Scientist: The target is small ribosomal subunit protein uS10 from Verrucomicrobiota incertae sedis: MENSNLSKLKNKIRIILRSYHYKNIIEAVNNIMSIAFKTGSVFKGPVPLPVIKKKFAVNRSPHSDKESMDIFEIRIYKRLLDIIQPSPSTVDELKKLNLSSGVDINIII

The starting antibody Fv, numbered sequentially along each of its heavy (HC) and light (LC) chains, is: VH: EVQLVQSGAEVKKPGESLNISCKASGYSFTLPLIAWVRQLPGKGLEWMGIIHLDDSTTRYSPSFQGQVTISADKSISTAYLQWRSLKASDSAVYYCARIEVPYAGLGLWGRGTLVTVSS VL: QSVLTQPPSVSGAPGQRVTISCAGSSSNIGAGFSVYWYQQLPGTAPKLLIYGNNRRPSGVPDRFSGSKSGTSASLAITGLQAEDEADYYCQSWDGSRKTYGVFGTGTKVTVL

Colleague: All structures and binding outcomes here are computed predictions, not experimental measurements.

Scientist: What happens with HC F29Y, HC I50V and LC G32H?

Colleague: That candidate ranks lower, so the start remains the parent sequence. Neither is placed reliably on the target, so contacts cannot explain the difference.

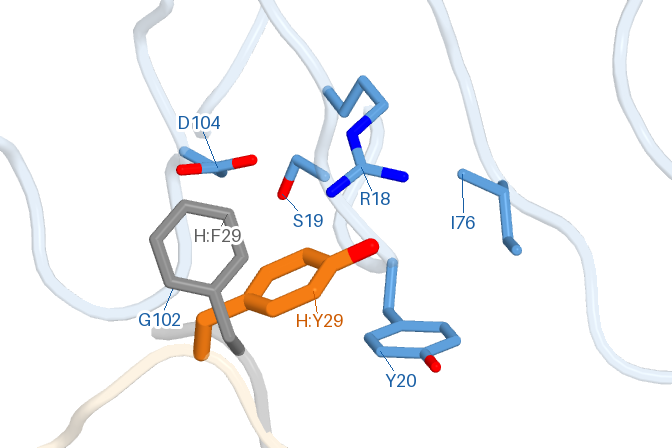
HC F29Y, with the old binder overlaid on the new pose, shows the old side chain in gray, the new in orange, and target R18, S19, Y20, I76, G102 and D104 in blue. Only one of the repeated predictions is pictured each time, with dashes for its possible hydrogen bonds; some don't hold up in repeat predictions, and the text doesn't count them.

Scientist: What about LC S34D, in CDR-L1?

Colleague: It is predicted to boost binding and is kept. A credible pose emerges, with the aspartate against target K44 and hydrogen-bonded to the backbone of target G45. Its negative charge plausibly suits the lysine.

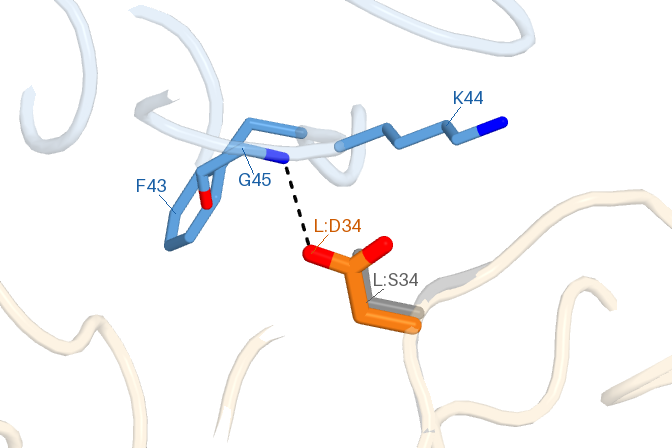
LC S34D is shown with target F43, K44 and G45.

Scientist: And HC T57G with LC R55M?

Colleague: The pair ranks far lower and is dropped. In the parent sequence, HC T57 rests on target F37 and LC R55 grazes target V47 and P48. Now the whole pose is uncertain, and either replacement could be responsible.

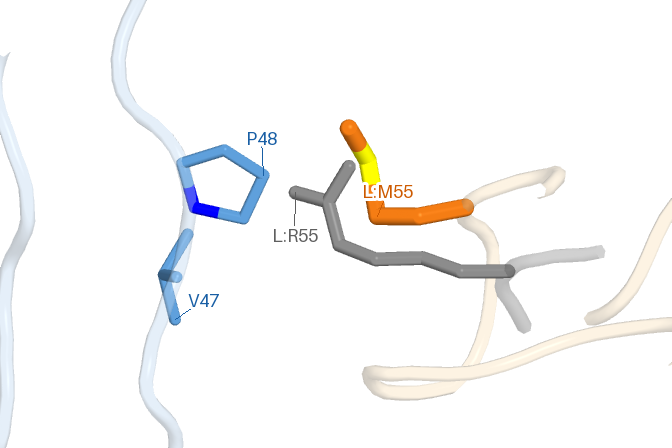
LC R55M appears with target V47 and P48.

Scientist: How do HC I99L, LC W93N and LC T99I fare in the CDR3 loops?

Colleague: They make a better predicted binder, and all carry forward. HC L99 adds a light touch on target F43 to that on M33. LC N93 retains tryptophan's contact with target V42, while LC I99 loosens threonine's. Elsewhere, LC D34 slips off target K44, but the LC G32 backbone hydrogen-bonds to it, and LC Y100 gains target F37 and a bond to the A36 backbone. The benefit may therefore be indirect.

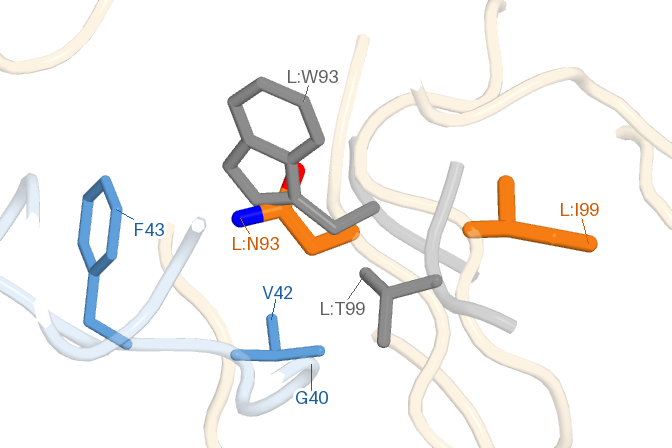
LC W93N and T99I are shown with target G40, V42 and F43.

Scientist: What does LC R55K do in CDR-L2?

Colleague: It is predicted to diminish binding, so arginine stays. Lysine still brushes target V47 but misses P48, and LC Y100 loses its bond to target A36 and its packing against S41. Positive charge alone seems insufficient here.

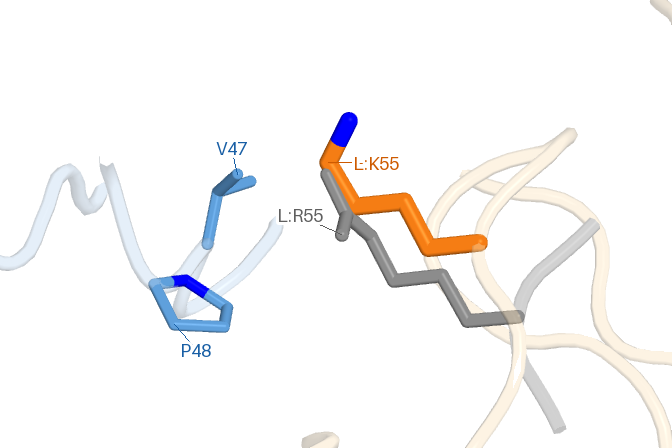
LC R55K appears with target V47 and P48.

Scientist: How about HC L33F with LC G32D?

Colleague: The ranking is about level, and neither is kept. Either HC side chain lies against target F37. The aspartate trades glycine's backbone bond to target K44 for a salt bridge, but packing against target V29, K38 and S41 is lost elsewhere, perhaps cancelling any gain.

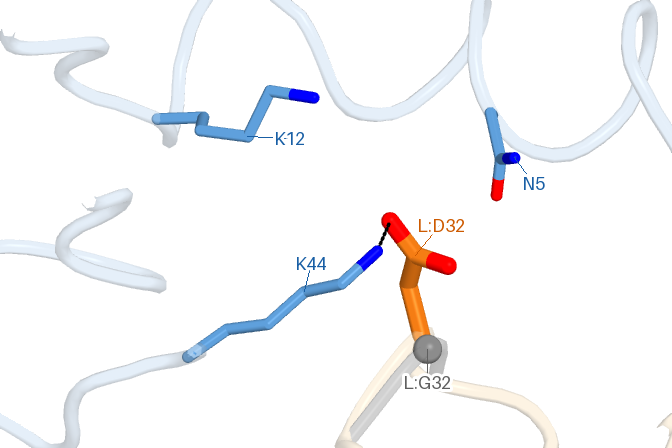
LC G32D is shown with target N5, K12 and K44.

Scientist: And HC P102G with LC I99Y?

Colleague: Predicted binding hardly changes, so the parent sequence stands. Both positions remain marginal, the first near target P46 and the second near target V42. Hydrogen bonds to target K44 and A36 disappear elsewhere without an evident net cost.

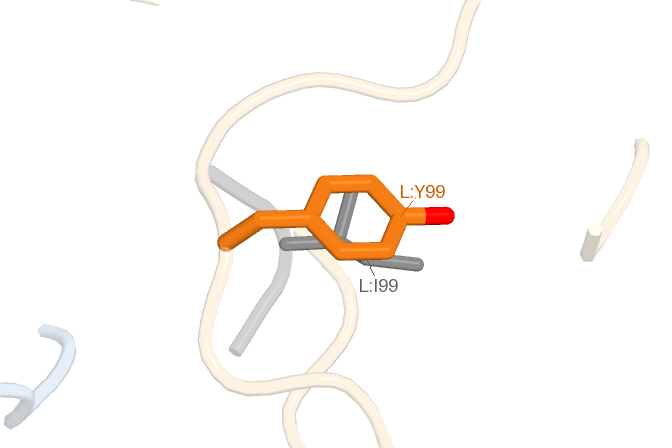
LC I99Y is shown with no target residue close enough to draw.

Scientist: What comes of HC Y27S with LC S96I?

Colleague: This candidate ranks higher and becomes the parent sequence. HC position 27 has no lasting contact either way. In CDR-L3, however, isoleucine reaches N5, L6 and L9 on a target helix that serine does not engage. LC S26 also meets target L6, and LC A31 takes over the backbone bond to target K44. Covering the leucines is a likely benefit, though the replacements are not separated.

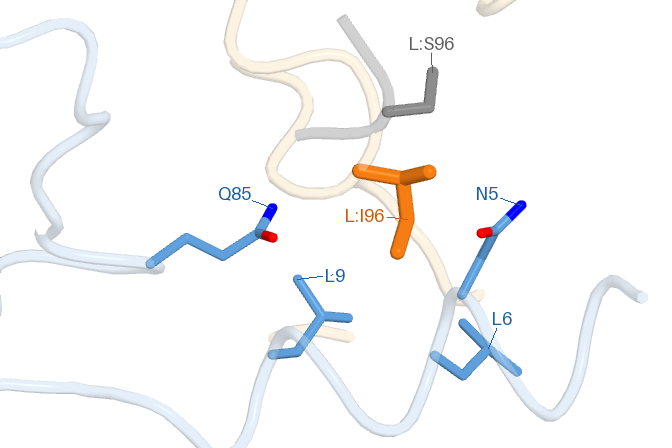
LC S96I appears with target N5, L6, L9 and Q85.

Scientist: What about HC S28Q, in CDR-H1?

Colleague: It ranks about the same and is left out. Neither side chain holds a contact with the target, which probably explains the indifference.

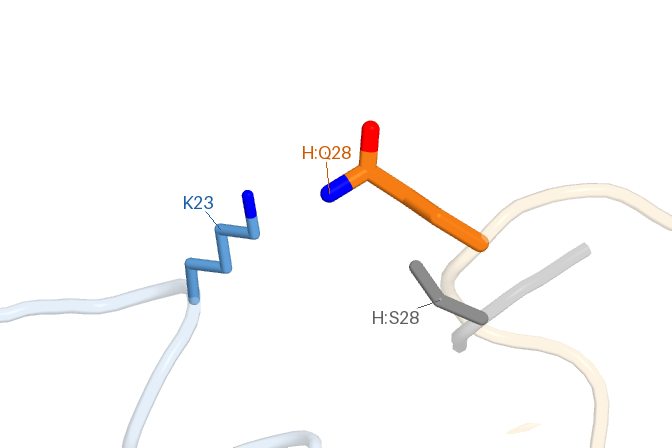
HC S28Q is shown with target K23.

Scientist: And HC Y103N, in CDR-H3?

Colleague: That candidate is predicted to bind better, so asparagine is adopted. Tyrosine has no stable contact, whereas asparagine skims target P46, and neighboring HC A104 moves from target P46 to F43. The smaller residue may let the loop settle differently.

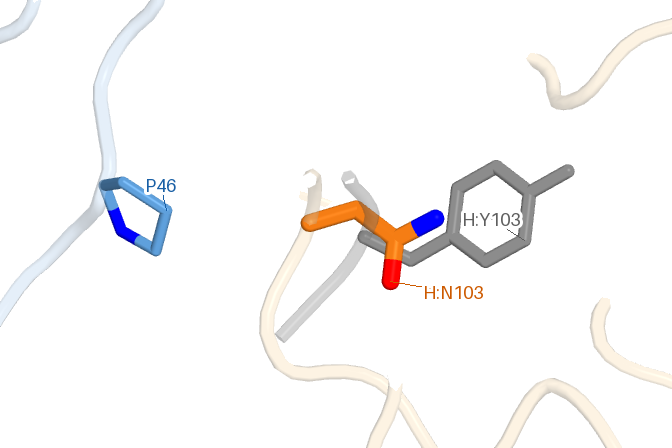
HC Y103N appears with target P46.

Scientist: How does HC L31F with LC Y36N do?

Colleague: It is a far poorer predicted binder and is discarded. Phenylalanine presses against target N30, M33 and S34, a helix that leucine only grazes, while LC position 36 loses its faint touch on target G45. The HC D55 salt bridge to target K38, the HC R59 bond to target S41 and the HC A104 contact with target F43 all vanish. Those losses may outweigh the added packing.

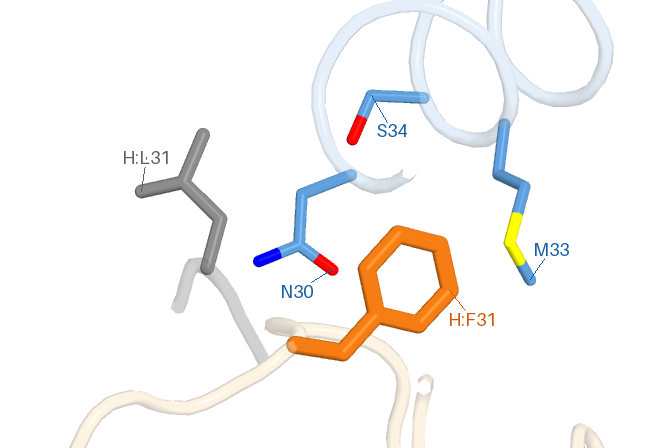
HC L31F is shown with target N30, M33 and S34.

Scientist: What about HC A104F with LC Y100F?

Colleague: Together they are predicted to diminish binding, and neither stays. HC F104 extends beyond target F43 to V29, M33 and P46. LC F100 retains its hydrophobic partners but loses target S41, including the backbone hydrogen bond. The missing hydroxyl may matter, although the bulk in CDR-H3 could too.

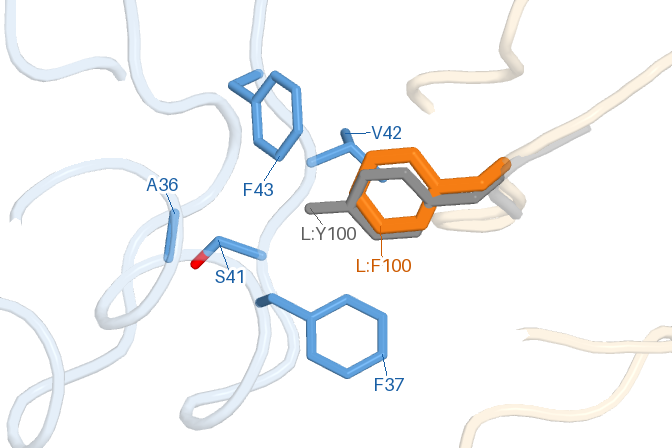
LC Y100F appears with target A36, F37, S41, V42 and F43.

Scientist: And HC L31Y with HC I50L?

Colleague: This pair ranks higher and is carried forward. HC position 31 shifts its light contact from target N30 and S34 to I26, while HC position 50 stays against target F37. HC P32 gains target N30 and HC V101 gains target M33, suggesting a closer fit along the helix that cannot be credited to either replacement alone.

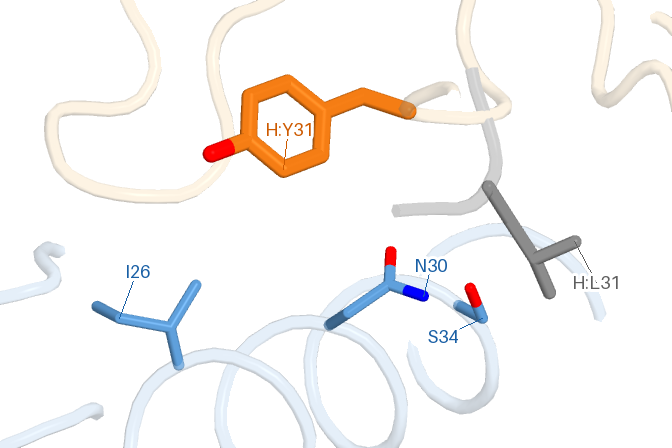
HC L31Y is shown with target I26, N30 and S34.

Scientist: What does HC I51L do in CDR-H2?

Colleague: Predicted binding is essentially unchanged, and isoleucine stays. Both isomers sit at the fringe of target F37, so their branching probably matters little.

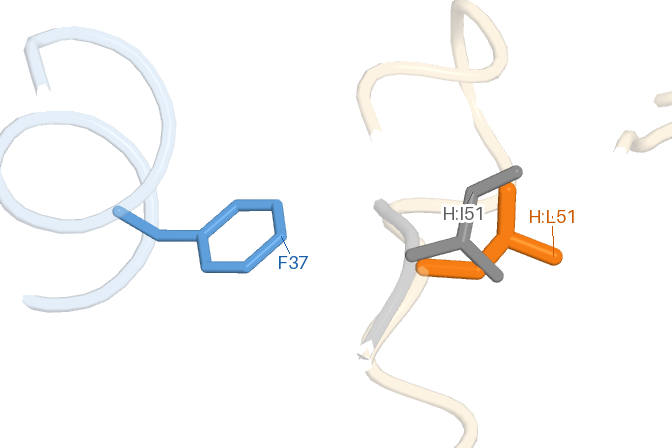
HC I51L appears with target F37.

Scientist: How about HC T57E, LC G95L and LC I99W?

Colleague: The candidate is predicted to bind worse and is set aside. Glutamate retains threonine's contacts with target F37 and K38, and tryptophan, like isoleucine, merely brushes target V42. Leucine loses glycine's backbone bond to target Q85, only skimming it and I84. LC I96 also loses target L9, and LC Y100 loses target V42. CDR-L3 may accommodate the extra bulk poorly.

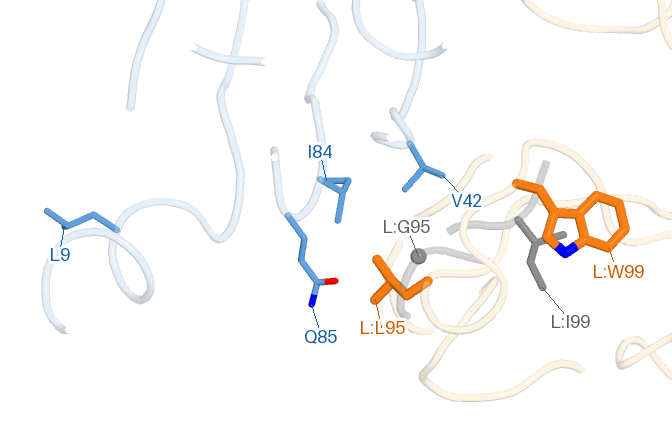
LC I99W and G95L are shown with target L9, V42, I84 and Q85.

Scientist: And the reversions HC L50I, LC D34S and LC I96S?

Colleague: They rank lower, so the parent sequence holds. The first two retain their respective contacts with target F37 and G45. LC S96 gives up target N5, L9 and the bond to Q85, and new bonds to the target backbone at P48 and A36 apparently do not compensate. This supports a role for LC I96 without isolating it.

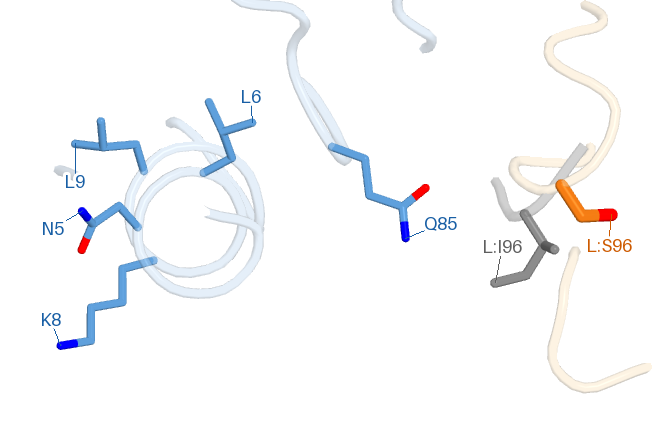
LC I96S appears with target N5, L6, K8, L9 and Q85.

Scientist: Which candidate is best overall?

Colleague: The one carrying HC Y27S, L31Y, I50L, I99L and Y103N, with LC S34D, W93N, S96I and T99I. It ranks far higher than the start and has a confidently predicted interface: VH: EVQLVQSGAEVKKPGESLNISCKASGSSFTYPLIAWVRQLPGKGLEWMGLIHLDDSTTRYSPSFQGQVTISADKSISTAYLQWRSLKASDSAVYYCARLEVPNAGLGLWGRGTLVTVSS VL: QSVLTQPPSVSGAPGQRVTISCAGSSSNIGAGFDVYWYQQLPGTAPKLLIYGNNRRPSGVPDRFSGSKSGTSASLAITGLQAEDEADYYCQSNDGIRKIYGVFGTGTKVTVL

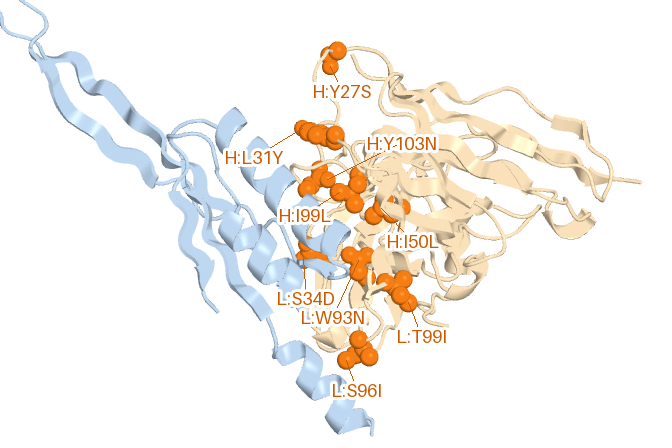
The final complex shows the target in pale blue, the binder in pale orange, and side chains differing from the start as orange spheres.

Scientist: What does this target want from a binder?

Colleague: The predictions favor hydrophobic cover in several places. HC L33 and L50 meet target F37, HC V101 lies along the target helix from I26 to M33, and LC I96 reaches target N5 and L9. The aromatic LC F33 and Y100 cover target V42 and F43.

Polar contacts surround these patches. HC D55 pairs with target K38, HC H52 bonds to target S34, and HC R59 and LC Y100 bond to the target backbone around S41. The backbones of LC A31, G95 and I96 hold target K44 and Q85.

Single replacements favor aspartate over serine at LC 34, arginine over lysine at LC 55, and asparagine over tyrosine at HC 103. The combined replacements suggest keeping HC T57, LC G95 and the LC Y100 hydroxyl, and avoiding bulk that adds local contact while established hydrogen bonds and salt bridges are lost.